# A helical minibinder against a very short patch repair endonuclease

The starting design is a 93-residue minibinder that lays its second and third helices against a very short patch repair endonuclease from Fibrobacter. Structures and changes in binding both come from computational prediction, with nothing measured in the laboratory.

Target sequence: MAARVKKKKPMTRSQMMGAVHSENTKPEVIVRKSLFHAGFRYRLHRRDLPGTPDIFVQRYGVAIFVNGCFWHQHGCKLTSRPKSNSDFWNNKFDNNIVRDIKTQHQLSLMGIRVAVIWECSLRADARVDSALVLERLENFIKSDEETIEL

Starting binder sequence: SEEEFERLLESLPEKDQSPFRHLHRIFRAAREHLASQSGEAADSALRFVVLYLRRAYRFFAAFLGGSSREIMRRLYRRTLRILRRVYRERRRQ

Predicted starting complex, target first:
């Protein structure tokens, strides 16, 4: 009994997204799989760049941040209202927002284009189909647009 | 001014004051960041400052209702006017 390496038919984006959601895949991994499926090459967690982007697509000069909605205070359903004496009210969220402003500005001054993808946009129950969100990311990478938020 | 802001806070129900303090703190830091830029760097600084202030405003306004929410909306619009004035000054340099 011999296993053969067969040339697979390319999965459609819809087929790939169906598998991703059925496996309850984490947001950052969803993005990496989508980029790999689309043929992009990338590096992970570039510590030499401001903010240590989760994914860096070097050929296009694109830094991708996959933000957890709670820690970055997106303001969506996943952002629960903290209690009055929680870590939130100790300026932790304010500091994160200010740091994000400075980080993205620093990247822009370096000529690096920035995409921010929120975890809520990649859920199976998202208002907009996550496959469409990832298609918009691909189009952004290949474009000359400076920033996008998904 | 800081004095005007503290007077505004005193006019609000105590339960509504914390969202205003947080938004104001973010505004001050964003203004300082923008004010430290000049020329073309100010262009991109303004874009990111406005983007994140809008997000912060929407988040903190969600904790408020009635007149407090409207007061925060007016404060936010005034904040944007101040930032645009700072931008124009920094862009010339």
């Amino acid at each position: 009994m011999a296993a053969r390496v067969k040339k697979k038919k390319p999965m459609t984006r819809s087929q790939m997204m169906g598998a991703v959601h059925s496996e309850n895949t984490k947001p950052e991994v969803i993005v990496r799989k989508s980029l790999f499926h689309a043929g992009f090459r990338y590096r992970l967690h570039r510590r030499d760049l401001p903010g240590t982007p989760d994914i860096f697509v070097q050929r296009y000069g694109v830094a991708i941040f996959v933000n957890g909605c709670f820690w970055h205070q997106h303001g969506c359903k996943l952002t629960s209202r903290p209690k009055s004496n929680s870590d939130f009210w100790n300026n932790k969220f304010d500091n994160n927002i200010v740091r994000d402003i400075k980080t993205q500005h620093q990247l822009s001054l370096m000529g690096i284009r920035v995409a921010v993808i929120w975890e809520c946009s990649l859920r199976a129950d998202a208002r907009v189909d996550s496959a469409l969100v990832l298609e918009r990311l691909e189009n952004f990478i290949k474009s000359d647009e400076e920033t996008i938020e998904l | 001014s800081e004095e005007e802001f503290e007077r505004l806070l005193e006019s609000l129900p105590e339960k509504d004051q914390s969202p205003f303090r947080h938004l104001h703190r973010i505004f001050r830091a964003a203004r300082e960041h923008l004010a430290s830029q000049s020329g073309e760097a100010a262009d991109s600084a303004l874009r990111f400052v406005v983007l994140y202030l809008r997000r912060a405003y929407r988040f903190f306004a969600a904790f408020l209702g009635g007149s407090s929410r409207e007061i925060m909306r007016r404060l936010y619009r005034r904040t944007l006017r101040i930032l645009r004035r700072v931008y124009r000054e920094r862009r010339r340099q």

The binder mainly covers a helical stretch of the target. Its His22 and Arg25 engage target Asp94, Ile26 and Tyr52 rest against Ile97, and His33, Ser44 and Phe48 gather around His105. Farther along helix 3, binder Phe63 reaches the loop bearing target Arg81. Each variant is built on, and compared with, the best design so far, called the template. Mutations always refer to the binder.

## The central helical face

The mutation p.Tyr52Gln is predicted to strengthen binding. The binder's tyrosine lies across target Ile97, Asp100, Ile101 and Gln104. Glutamine gives up Ile97 but keeps the hydrogen bond to Gln104, while binder His33 and Val49 move onto Ile101. The smaller side chain may let its neighbours settle closer. This variant becomes the template.

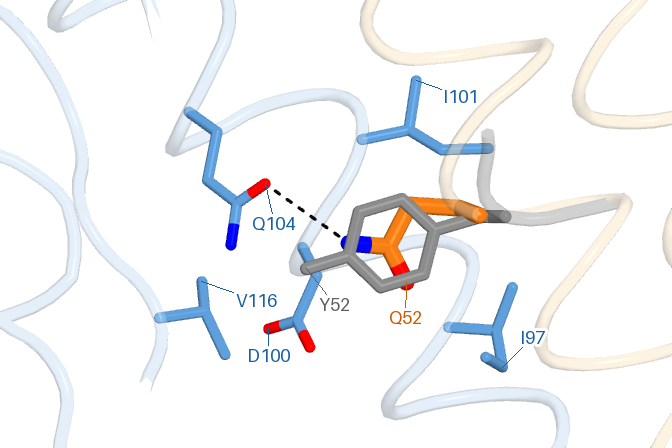
p.Tyr52Gln beside target Ile97, Asp100, Ile101 and Gln104, with the old side chain gray, the new one orange and target residues blue. Each close-up shows one of several predicted models, with close polar atoms joined by dashes; some don't hold up in repeat predictions, and the text doesn't count them.

With p.Arg25Ile and p.Phe48Met together, computed binding goes down sharply, and no reliable complex emerges. Isoleucine cannot reproduce the arginine's salt bridge to target Asp94 or its hydrogen bond to Asn91. Methionine replaces a rigid ring seated among target Gln104, His105, Ser108, Val114 and Thr147 with a flexible chain. Either loss could be responsible.

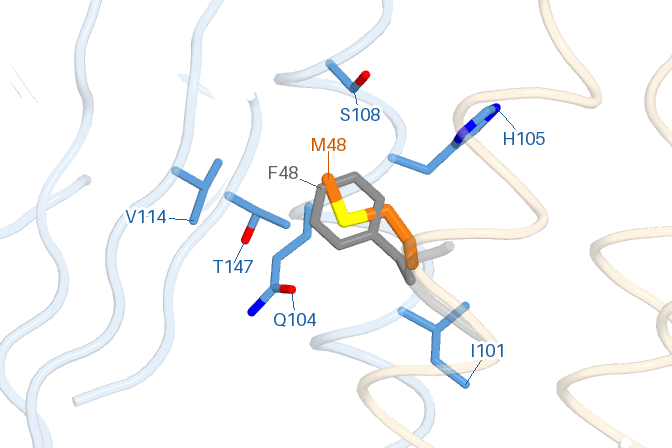
p.Phe48Met among target Gln104, His105, Ser108, Val114 and Thr147.

Combining p.Val49Ile, p.Leu51Arg and p.Phe60Tyr raises computed binding. Binder Ile49 stays on target Ile101. Where leucine only grazed the target, Arg51 forms a salt bridge with Glu149 and a hydrogen bond to Thr147. Tyr60 keeps a ring against target Phe93 and adds a hydrogen bond to Asp94, although binder Gln52 loses its bond to Gln104. The gain cannot be assigned to any one mutation, and all three enter the template.

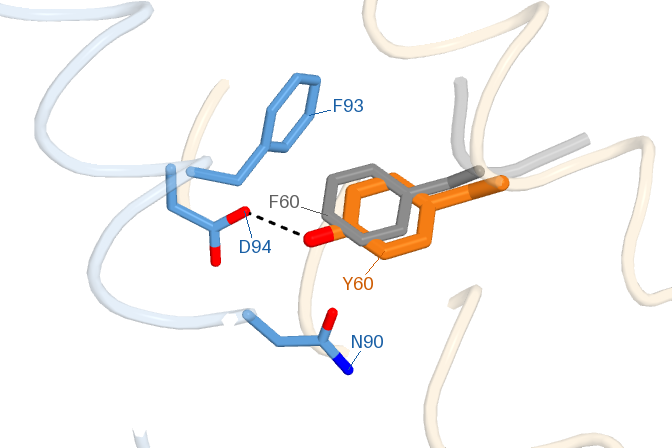
p.Phe60Tyr near target Asn90, Phe93 and Asp94.

The reversion p.Gln52Tyr is predicted to weaken binding. Tyrosine regains target Ile97, Asp100 and Gln104, but binder His33 and Ile49 come away from Ile101. This mirrors the first variant and suggests that the bulky ring makes its contacts at its neighbours' expense. Gln52 stays.

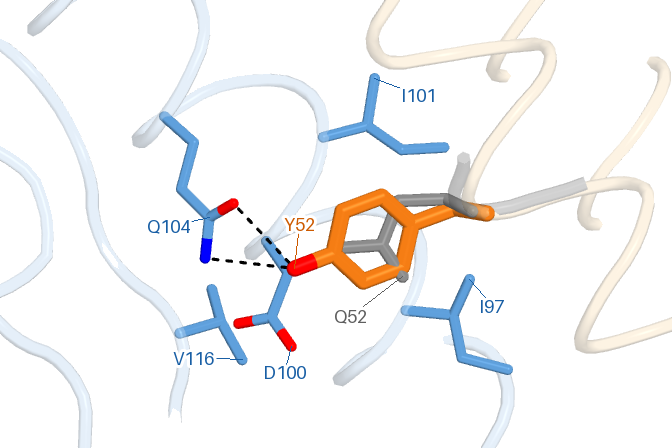
p.Gln52Tyr beside target Ile97, Asp100, Ile101 and Gln104.

## The flanks around target Arg81 and His105

Computed binding drops steeply with p.Ile26Ala, p.Ala30Gln and p.Phe63His, leaving the binder without a dependable placement. Alanine removes most of the side chain that covered target Asp94 and Ile97. Glutamine adds polar bulk near Ile101, and histidine replaces the ring that met Arg81. Their separate effects are unknown.

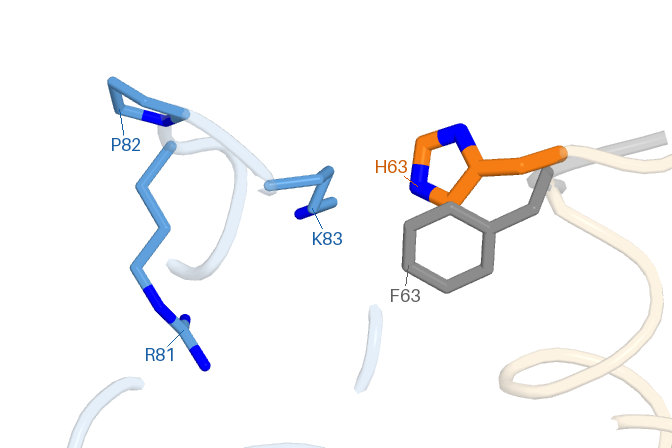
p.Phe63His near target Arg81, Pro82 and Lys83.

A variant carrying p.Ile26Val, p.Ile49Pro and p.Phe59His is predicted to bind much more weakly. Binder Val26 keeps target Ile97 but loses Asp94, and Pro49 scarcely reaches Ile101. His59 trades contact with target Gln73 for a hydrogen bond to Asn90. Binder His33, Ala41 and Ser44 all lose their hydrogen bonds to His105, plausibly because proline distorts helix 3.

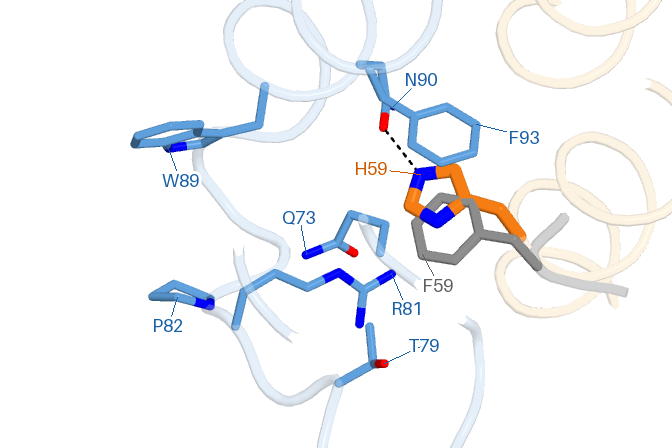
p.Phe59His among target Gln73, Arg81, Asn90 and Phe93.

Pairing p.Ser44Asn with p.Tyr60Gly sends computed binding far down, and the model finds no convincing arrangement. Asparagine enlarges the small serine that bonded to target His105. Glycine removes the tyrosine's contacts with Phe93 and Asp94 and tends to destabilize helices, so both ends of helix 3 may suffer.

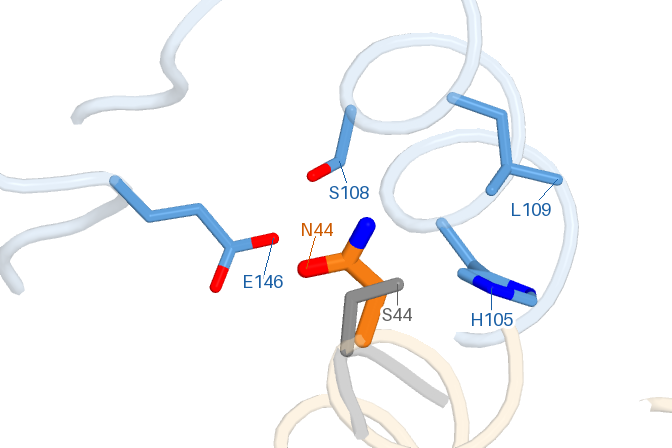
p.Ser44Asn, laid onto the template's pose, near target His105, Ser108, Leu109 and Glu146.

The set p.Ala45Val, p.Phe48Tyr and p.Ala56Asn is predicted to weaken binding greatly, with no trustworthy docked structure. Binder Ala45 sits directly against target His105, Phe48 lies beside that same histidine, and Ala56 skims Phe93. Every replacement is larger, so crowding is a reasonable guess.

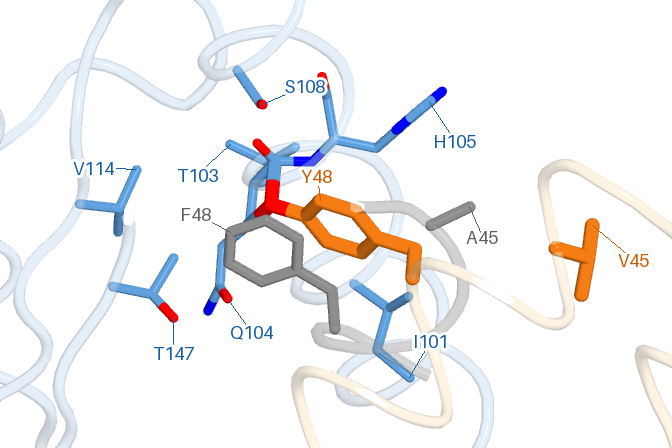
p.Phe48Tyr and p.Ala45Val around target Gln104, His105 and Ser108.

For p.Arg25Val, p.Tyr60Asn and p.Ala62Glu, computed binding goes down by a wide margin. Valine loses the arginine's bonds to target Asn91 and Asp94. Asn60 leaves Phe93 and Asp94 to hydrogen-bond with Arg81, and Glu62 merely brushes Gly75. Stripping polar partners from target Asp94 may account for much of the decline.

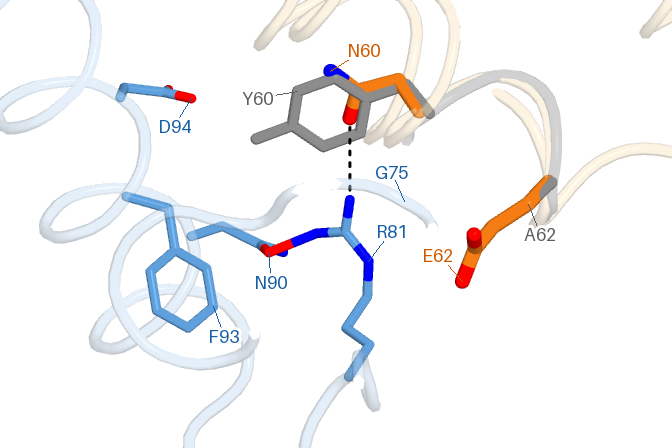
p.Tyr60Asn and p.Ala62Glu with target Gly75, Arg81, Asn90, Phe93 and Asp94.

## The His105 region and neighbouring strands

On its own, p.Phe48His leaves computed binding about unchanged. The new ring still touches target Gln104, His105 and Val114, and adds hydrogen bonds to Ser108 and the Gln104 backbone. Both it and binder Arg51 lose contact with Thr147, so gains and losses may cancel. The template keeps Phe48.

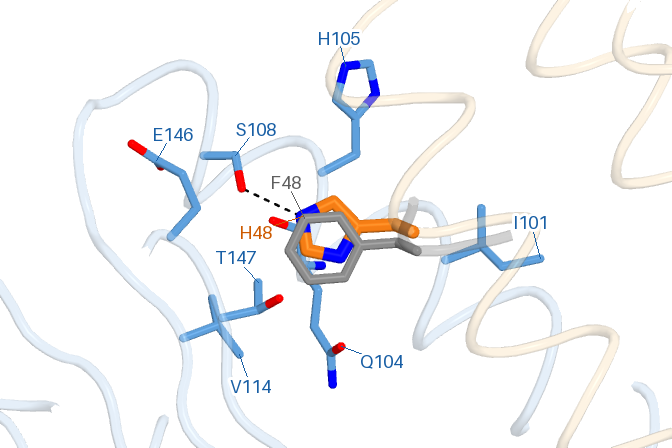
p.Phe48His among target Gln104, His105, Ser108, Val114 and Thr147.

Together, p.His33Phe and p.Phe63Gln lower computed binding severely. Binder Phe33 touches target Ile101, Lys102 and His105 but cannot make the histidine's hydrogen bond, and Gln63 leaves Arg81. The binder shifts, also breaking hydrogen bonds from its His22 to Asp94 and from its Ala41 backbone to His105. Either mutation could drive the movement.

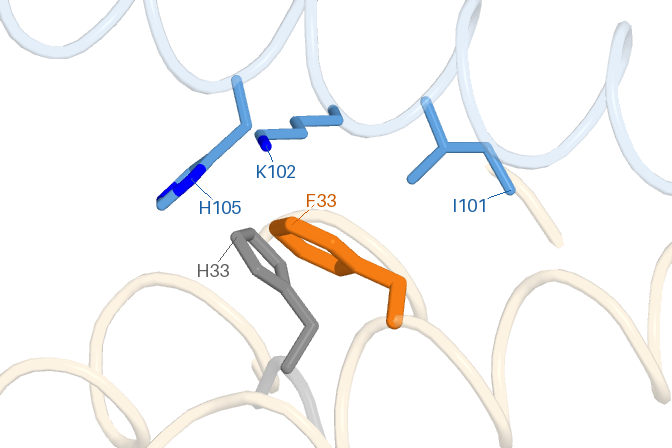
p.His33Phe beside target Ile101, Lys102 and His105.

The single mutation p.Ile49Ser is predicted to weaken binding. Serine hardly reaches target Ile101, which isoleucine covered, and the binder's Ala45 backbone loses its hydrogen bond to His105. A hydrophobic side chain appears to suit this spot better than a short polar one.

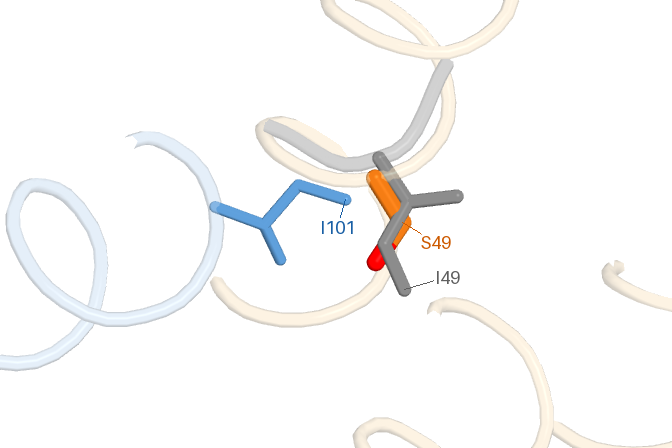
p.Ile49Ser opposite target Ile101.

Computed binding holds roughly steady with p.Arg51Met. Methionine stays against target Glu149 but forfeits the salt bridge and the hydrogen bond to Thr147, while binder His22 gains a hydrogen bond to Asp87. The arginine's polar links therefore seem dispensable, though Arg51 remains in the template.

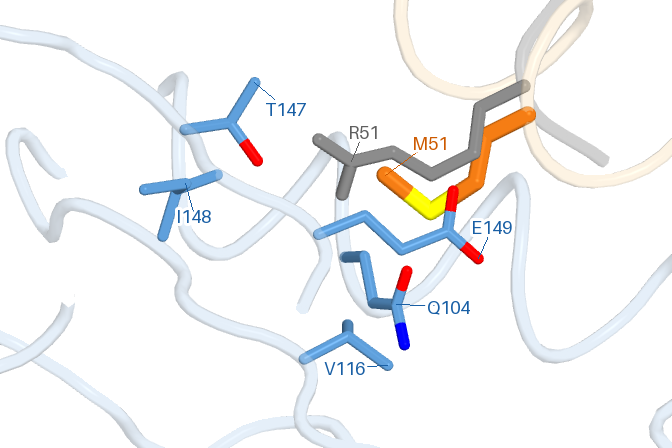
p.Arg51Met near target Thr147, Ile148 and Glu149.

Introducing p.Gln37Asp, p.Phe48Ser and p.Tyr60His causes a large fall in computed binding, and the binder's position becomes uncertain. Aspartate puts a charge where glutamine touched target His105, serine removes the neighbouring ring, and histidine shortens the side chain that reached Asp94. The vacancy at binder position 48 is a plausible cause, but is not tested separately.

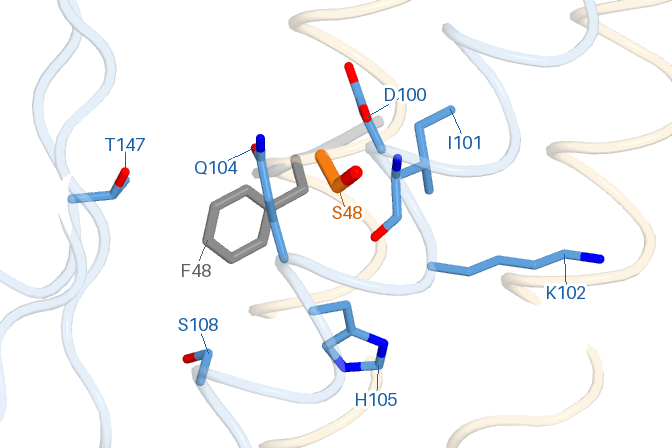
p.Phe48Ser, laid onto the template's pose, near target Gln104, His105, Ser108 and Thr147.

## The acidic edge, the centre and the Arg81 loop

By itself, p.Ser44Asp is predicted to weaken binding greatly. Aspartate swaps the serine's hydrogen bond to target His105 for one to Ser108 and brings a negative charge close to Glu146. The salt bridge from binder Arg47 to Glu146 disappears, as does the Ala45 backbone bond to His105. Charge repulsion probably contributes, perhaps along with the added bulk.

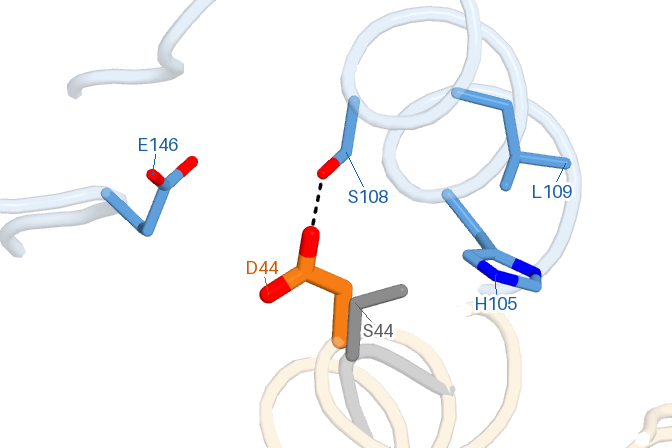
p.Ser44Asp near target His105, Ser108, Leu109 and Glu146.

With p.Ser44Glu and p.Arg55Lys, computed binding again goes far down. Glutamate loses the bond to target His105 and only grazes Thr147, while Lys55 leaves Trp118 for His74. Binder Phe48 also slips off Val114. The result fits a poor tolerance for acids at position 44, although the lysine may share responsibility.

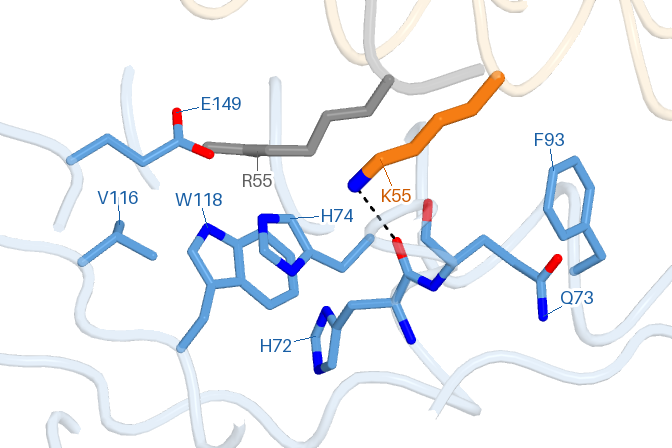
p.Arg55Lys among target His74, Trp118 and Glu149.

The pair p.Gln52Tyr and p.Phe63Glu is predicted to strengthen binding. Binder Tyr52 again spans target Ile97, Asp100, Ile101 and Gln104, and this time Ile49 stays on Ile101. Glu63 keeps the contact with target Arg81 and adds a salt bridge. Tyr52 alone lowered computed binding on this same template, so the glutamate makes the difference, probably through charge pairing. Its effect alongside Gln52 is untested. Both mutations are kept.

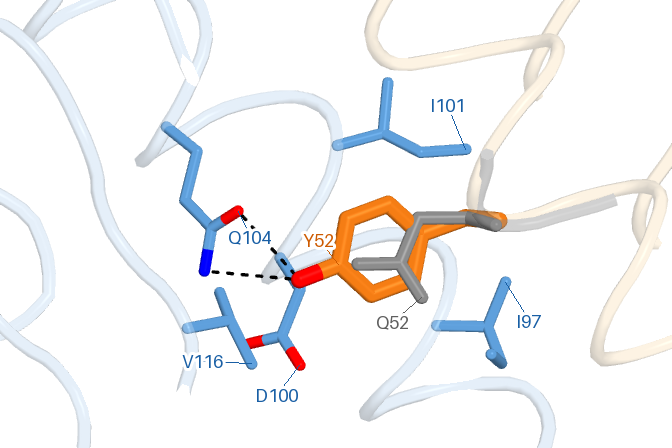
p.Gln52Tyr against target Ile97, Asp100, Ile101 and Gln104.

## What the predictions favor

That last variant is the best overall, with a confidently modelled interface and much stronger computed binding than the start. Its net mutations are p.Val49Ile, p.Leu51Arg, p.Phe60Tyr and p.Phe63Glu.

Final binder sequence: SEEEFERLLESLPEKDQSPFRHLHRIFRAAREHLASQSGEAADSALRFIVRYLRRAYRFYAAELGGSSREIMRRLYRRTLRILRRVYRERRRQ

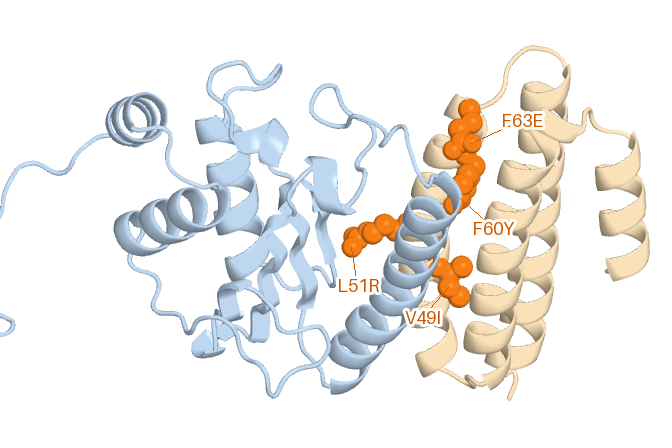
The final complex, with the target pale blue, the binder pale orange and side chains that differ from the start as orange spheres.

The predictions favor a hydrophobic centre bordered by matched polar groups. Binder Ile49 should cover target Ile101, and position 48 suits a ring, phenylalanine or histidine, beside Gln104 and His105. Small, neutral Ser44 bonds to His105, and Glu63 complements Arg81. Position 51 accepts arginine or methionine. At position 52, glutamine does better alongside Phe63, yet tyrosine appears in the best design.

Evidence from combined mutations, which is less direct, favors keeping binder Arg25 and Tyr60 on target Asp94, Ile26 on Ile97, and His33 and Ala45 at His105. The changes to avoid are acids at position 44 near target Glu146, serine at position 49, proline or glycine within helix 3, and replacements that strip hydrogen bonds from target Asp94 or His105.